# Designing a minibinder against KhpA

The target is the RNA-binding protein KhpA from Thermorudis.

Target sequence: MSGLIRYLASQLVERPDAIQIRSRRRGRAVIIRLSVAPDQLGKVIGREGRIARAMRTLLSIAAIRYGVHASLTIDDQIEPEQQPATEA

Starting binder: HFELLKGGLSKSNFKFLVKFASLYDKFDDEITELEEDGDEKNEKQIKKLKKMLKKVRRVVLEFLEGGEDPEEEFEEVYEELEELEEEEED

Co-folded model of the target and the binder:
Amino acid sequence: MSGLIRYLASQLVERPDAIQIRSRRRGRAVIIRLSVAPDQLGKVIGREGRIARAMRTLLSIAAIRYGVHASLTIDDQIEPEQQPATEA
Amino acid sequence: HFELLKGGLSKSNFKFLVKFASLYDKFDDEITELEEDGDEKNEKQIKKLKKMLKKVRRVVLEFLEGGEDPEEEFEEVYEELEELEEEEED
């Protein structure tokens, strides 16, 4: 599920390795949070929210396959100090 | 996840996914409106739209699960959707 969101966001932003994805599963609910740099937020949202809506729709279609309810939150709350990531 | 990258990471396939998602939402909303109207004349249209949504969903899922490039299937379903839009009258 988060892999789908990572794929979609990576096609939209200039620095795919700077995006942050957090996912949490609580029973049949899957909550995915996509965080991007503030200057990239418009690219992920799209004009009139078209891109974000499309991403949510695609996520919902995939969620039906896995029997879960998925939700997507998109923001610009990048947390660089919270964990210094070990990059590969 | 890795299979998605292999099966269709081109920018054109991304545009198709977004376009199909938008059409899916549009037709899903239209079905809801027709069902709320409750007119028996709408039953044929509702069934037709539901069949198209199932085709769209199947194609999207095959693509997302790392299937082969479904470009021809996307085009076929897209043409059927255009015909449905032309049948809708003001």

All structures and effects here are computed, with each outcome drawn from a comparison of predicted interfaces rather than from measurement.

## p.Leu9Phe and p.Arg57Met

Binder loop residue Leu9 rests on target Tyr7, and Arg57, in the binder's second helix, lies against target Ile61 and Ile64. What follows from replacing both?

The modelled interface deteriorates, so the starting design remains the parent. No reliable pose emerges to show which substitution is responsible.

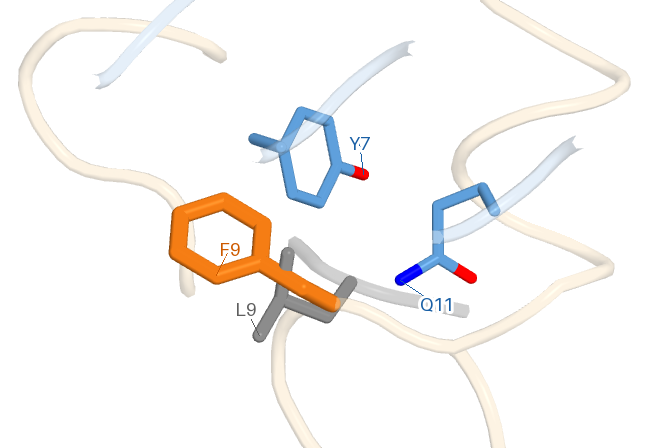
p.Leu9Phe near target Tyr7 and Gln11, with the old side chain gray, the new one orange and target residues blue. Throughout, dashed lines are the polar contacts of just the one model drawn; the description keeps to bonds found in a majority of the models.

## p.His1Tyr and p.Glu65Trp

Binder His1 has no steady partner, while Glu65 forms a salt bridge with target Arg65. How do aromatic replacements fare?

The predicted effect is negative, and the parent stays. The pose is uncertain, though tryptophan cannot supply glutamate's charge pairing.

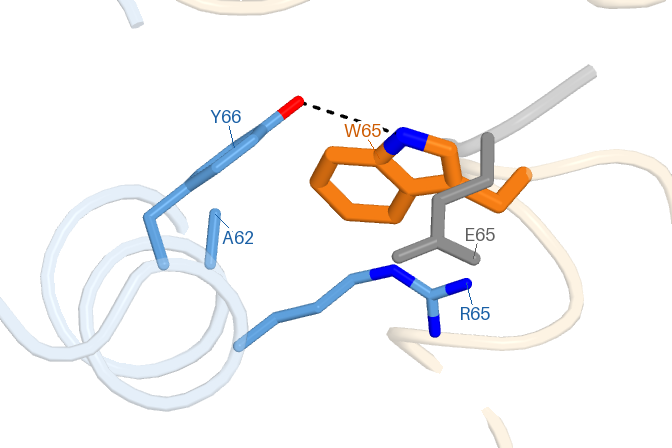
p.Glu65Trp beside target Ala62, Arg65 and Tyr66.

## p.Asp25Asn and p.Leu61Trp

Asp25, in the binder's first helix, hydrogen-bonds to target Thr57; binder Leu61 touches target Ile61 and Arg65. What does this step do?

It is predicted to stabilize the complex and becomes the parent. Asn25 keeps the hydrogen bond and reaches target Arg53. Trp61 adds contact with target Ile64 and hydrogen-bonds to the target's Ile61 backbone, suggesting that its broad ring and NH group both help.

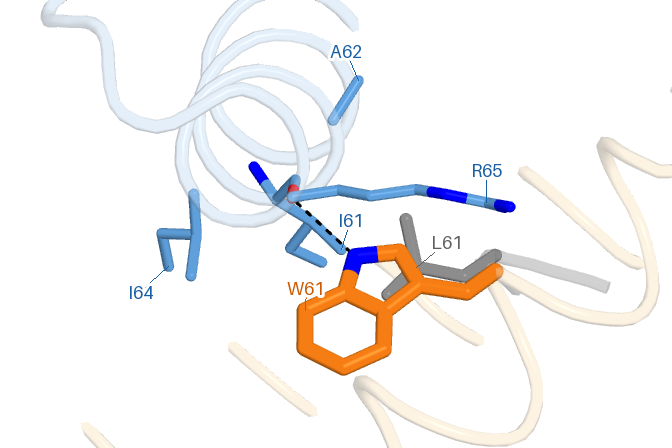
p.Leu61Trp among target Ile61, Ala62, Ile64 and Arg65.

## p.Glu3Leu and p.Arg57Leu

Binder Glu3 makes no lasting contact, and Arg57 leans on target Ile61. What happens with leucine at both?

The variant is expected to be a weaker binder and is dropped. Without a dependable pose, the cause is unclear.

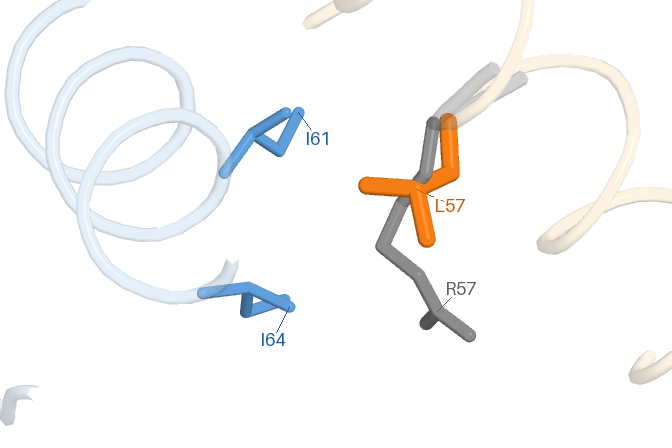
p.Arg57Leu near target Ile61 and Ile64.

## p.Phe2Leu and p.Glu87Lys

Binder Phe2 grazes target Met1, while Glu87, in the third helix, has no steady partner. How does the model respond?

The predicted effect is about neutral, and the parent is retained. Neither new residue engages the target, so little seems to be at stake.

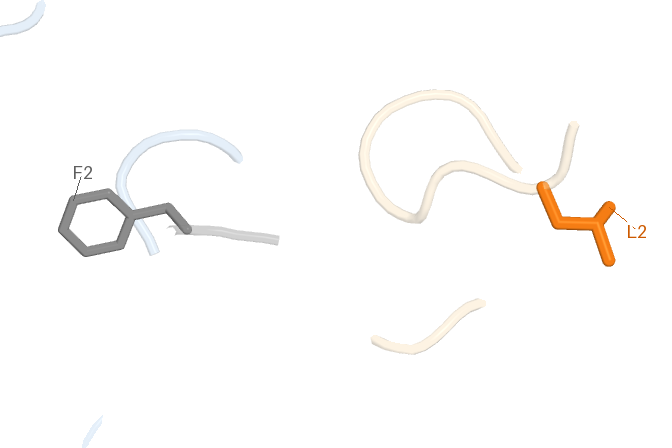
p.Phe2Leu, with the old binder laid onto the new pose and no target residue close enough to draw.

## p.Leu9Ile and p.Asn25Tyr

Binder Leu9 contacts target Tyr7; Asn25 touches target Arg53 and hydrogen-bonds to Thr57. What comes of these substitutions?

The modelled interface deteriorates, leaving the parent in place. Tyr25 meets target Arg53 and Ala54 but loses Thr57, perhaps being too long for that hydrogen bond. Ile9 still touches Tyr7, yet binder Ser10 and Phe14 lose their backbone hydrogen bonds to it.

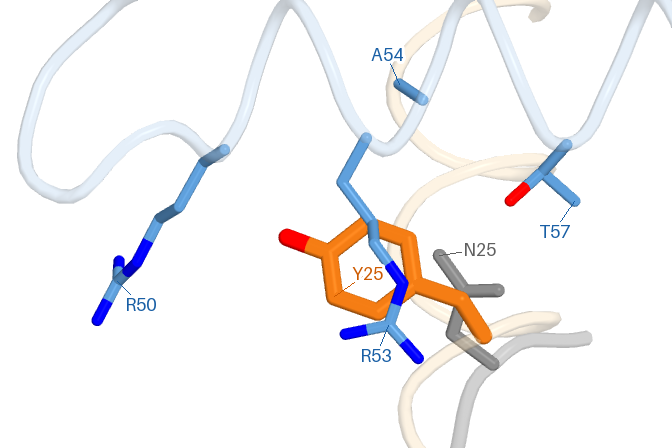
p.Asn25Tyr beside target Arg50, Arg53, Ala54 and Thr57.

## p.Lys11Arg and p.Val18Met

In the binder's first helix, Lys11 brushes target Gln11, and Val18 has no steady contact in this parent. What do longer side chains do?

This design is more likely to bind, by the model, and is carried forward. Arg11 hydrogen-bonds to target Gln11, including its backbone, while Met18 settles against target Ile51 and Ala54. Extra reach plausibly helps at both sites.

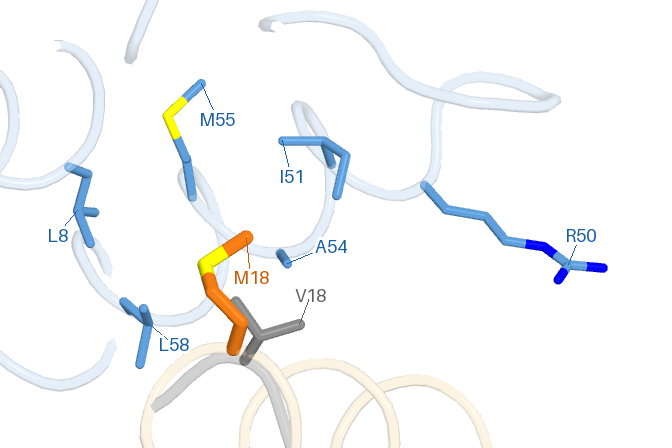
p.Val18Met among target Leu8, Ile51, Ala54, Met55 and Leu58.

## p.Leu17Glu and p.Asp29Arg

Binder Leu17 sits against target Leu58, and Asp29 forms a salt bridge with target Arg53. What is the effect of changing their charges?

The step is predicted to destabilize the complex severely and is discarded. No trustworthy pose results. Glu17 would likely bury a charge against a hydrophobic surface, and Arg29 could repel target Arg53.

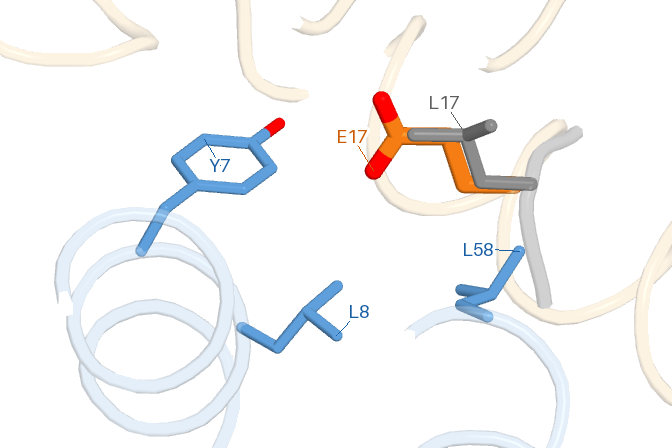
p.Leu17Glu near target Tyr7, Leu8 and Leu58.

## p.Arg11Trp and p.Phe14Leu

Binder Arg11 hydrogen-bonds to target Gln11. Phe14 nestles among target Tyr7, Leu8, Gln11 and Leu12, with a backbone hydrogen bond to Tyr7. How does this pair fare?

The predicted effect is strongly negative, so the parent stands. The model cannot place the binder reliably, possibly because neighboring anchors are disturbed together.

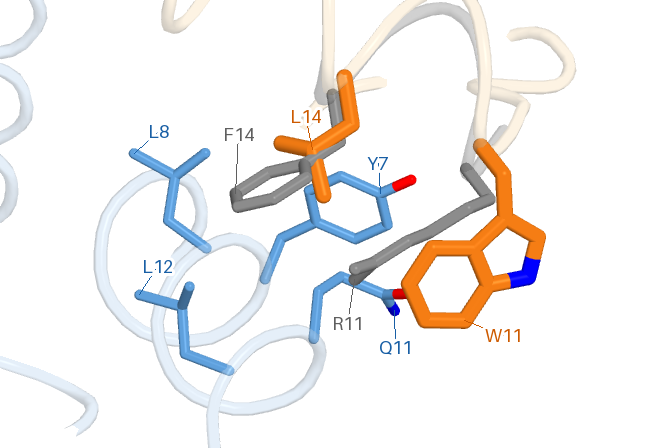
p.Phe14Leu and p.Arg11Trp beside target Tyr7, Leu8, Gln11 and Leu12.

## p.Phe14Leu and p.Glu65Asp

Binder Phe14 spans target Tyr7, Leu8, Gln11 and Leu12, and Glu65 pairs with target Arg65. What if both become smaller?

A weaker binder is expected, and the parent is kept. Asp65 preserves the salt bridge, and binder Trp61 gains a backbone hydrogen bond to target Arg65. However, Leu14 touches only target Leu8 and Gln11, and binder Arg11 loses its hydrogen bonds. Leucine probably underfills this site.

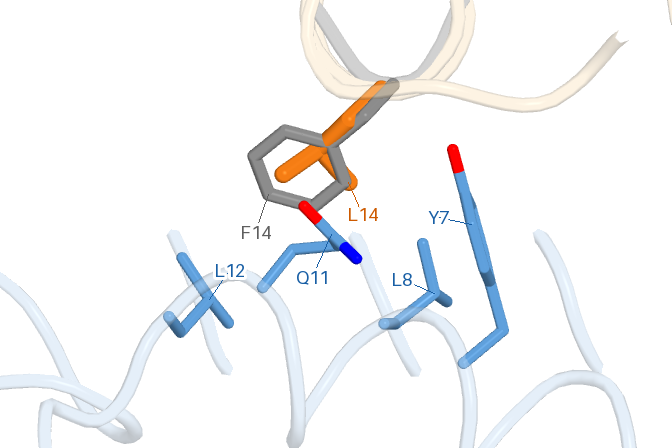
p.Phe14Leu against target Tyr7, Leu8, Gln11 and Leu12.

## p.Val59Pro and p.Trp61Phe

Binder Val59 lacks a steady partner; Trp61 covers target Ile61, Ile64 and Arg65 and hydrogen-bonds to the Ile61 backbone. What follows from these second-helix substitutions?

The modelled interface deteriorates, and neither is adopted. Phe61 retains the packing but has no NH on its ring for the hydrogen bond. Pro59 stays off the target and may distort the helix, so either could be responsible.

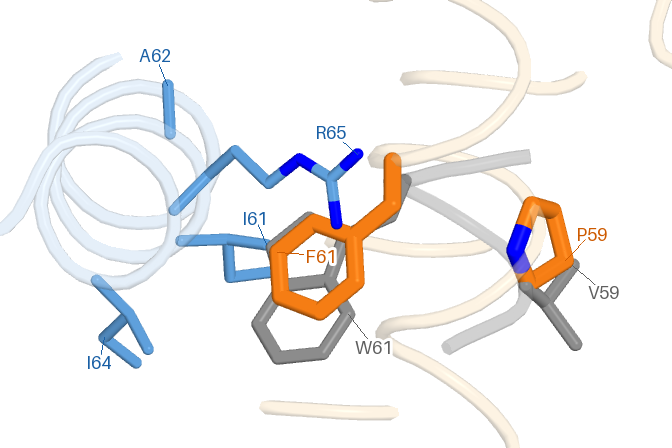
p.Trp61Phe and p.Val59Pro with target Ile61, Ala62, Ile64 and Arg65.

## p.Ser22Phe and p.Phe63Ile

Neither Ser22, in the binder's first helix, nor Phe63, in its second, steadily contacts the target. What does replacing them do?

The modelled interface improves, giving a new parent. Phe22 lies against target Arg50, Ile51 and Ala54, extending the hydrophobic patch beside binder Met18. Ile63 gains no contact, so the new ring is the likelier contributor.

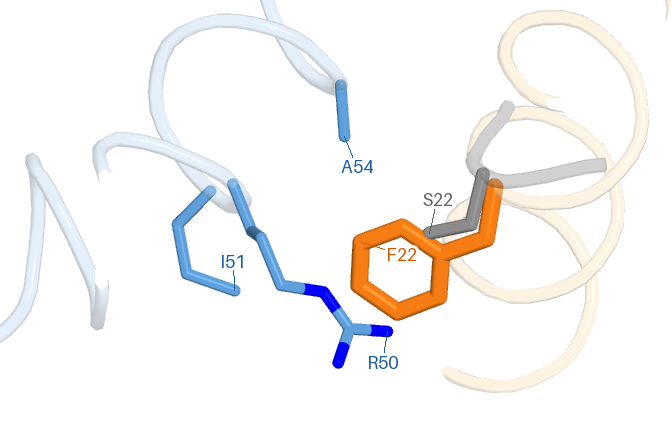
p.Ser22Phe beside target Arg50, Ile51 and Ala54.

## p.Phe14Tyr and p.Glu65Ala

Binder Phe14 contacts target Tyr7, Leu8, Gln11 and Leu12, while Glu65 bridges to target Arg65. What do tyrosine and alanine bring?

The modelled interface is essentially unchanged, and the parent remains. Tyr14 reproduces phenylalanine's contacts, whereas Ala65 gives up the salt bridge. Unless opposing effects cancel, that bridge appears dispensable.

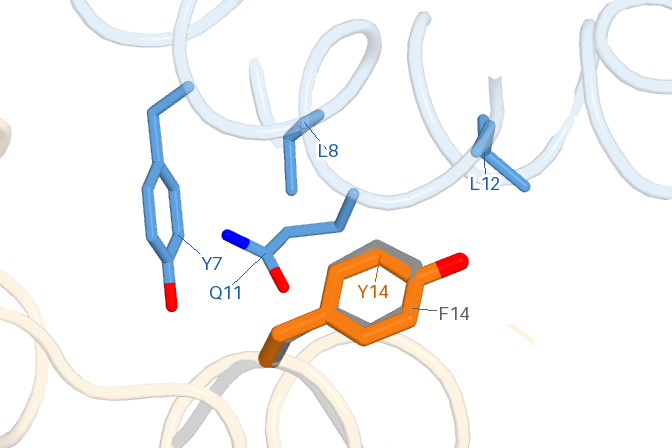
p.Phe14Tyr among target Tyr7, Leu8, Gln11 and Leu12.

## p.Leu9Ile and p.Arg57Tyr

Binder Leu9 rests on target Tyr7, and Arg57 on target Ile61. How does this combination compare?

It is less likely to bind, by the model, and is set aside. Ile9 slips off Tyr7. Tyr57 touches target Ile61 and Ile64, but binder Tyr24 loses the former and Trp61 the latter, suggesting that the ring displaces its neighbors.

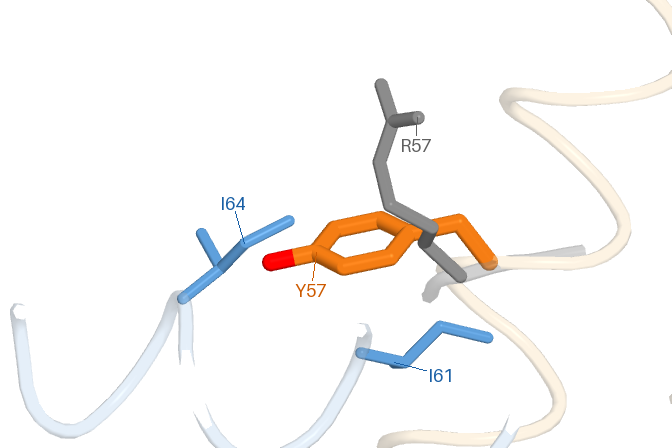
p.Arg57Tyr against target Ile61 and Ile64.

## p.Phe14Val and p.Asp29Trp

Binder Phe14 occupies the site between target Tyr7 and Leu12; Asp29 pairs with target Arg53. What is predicted here?

The step is predicted to destabilize the complex, so the parent stays. Val14 reaches only target Leu8 and Gln11, and Trp29 finds no partner. Although binder Leu5 now touches target Tyr7, Ser10 loses its backbone hydrogen bond there. The missing ring and missing salt bridge may both matter.

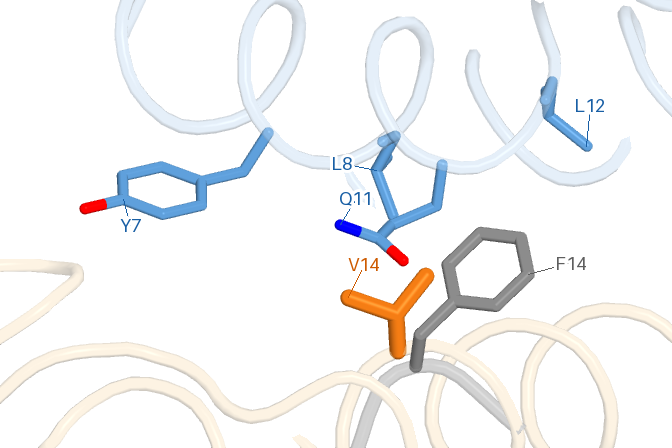
p.Phe14Val near target Tyr7, Leu8, Gln11 and Leu12.

## p.His1Ser and p.Phe2Arg

At the binder's N-terminus, His1 has no steady partner, and Phe2 now lies against target Tyr66. What do these substitutions change?

The predicted effect is positive, and both are kept. Ser1 makes no lasting contact, and Arg2 only skims target Met1 and Tyr66, so the contacts do not explain the gain.

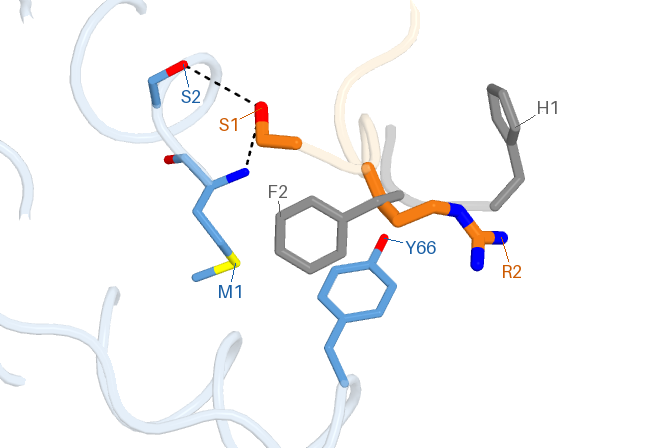
p.Phe2Arg and p.His1Ser near target Met1, Ser2 and Tyr66.

## The resulting design

The best design carries p.His1Ser, p.Phe2Arg, p.Lys11Arg, p.Val18Met, p.Ser22Phe, p.Asp25Asn, p.Leu61Trp and p.Phe63Ile. Its modelled interface is confidently placed and greatly improved over the start.

Final binder: SRELLKGGLSRSNFKFLMKFAFLYNKFDDEITELEEDGDEKNEKQIKKLKKMLKKVRRVVWEILEGGEDPEEEFEEVYEELEELEEEEED

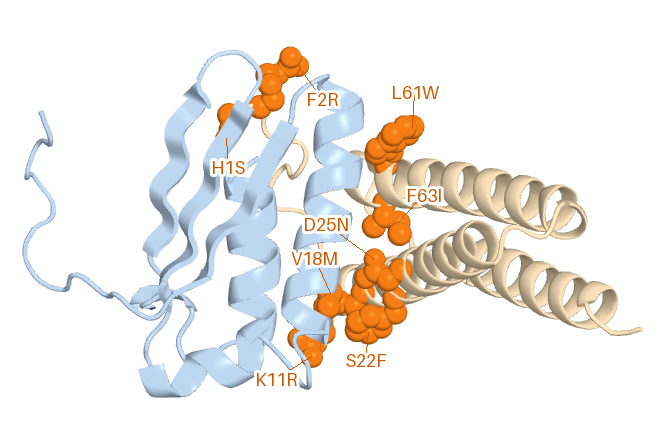
The whole final complex, with the target pale blue, the binder pale orange and side chains that differ from the start as orange spheres.

## What KhpA wants from a binder

The predictions favor hydrophobic coverage of the target's helices, bordered by polar contacts. Because substitutions came in pairs, individual preferences remain inferences.

Binder position 14 favors an aromatic ring, phenylalanine or tyrosine, against target Tyr7, Leu8, Gln11 and Leu12. Binder Leu17, Met18 and Phe22 provide nonpolar cover for target Leu58, Ile51 and Ala54. At binder position 61, tryptophan combines packing around target Ile61 with a hydrogen bond to its backbone.

Around this core, the model favors a long hydrogen-bond donor at binder position 11 for target Gln11, a compact polar residue at 25 for target Thr57, and an acid at 29 for target Arg53. The acid at binder position 65 seems less important.

The predictions argue against smaller aliphatic residues at binder position 14, a charge at 17, a bulky ring at 25 and proline within the second helix. Binder Leu9 and Arg57 also seem best left alone, since every step replacing either is predicted to weaken binding.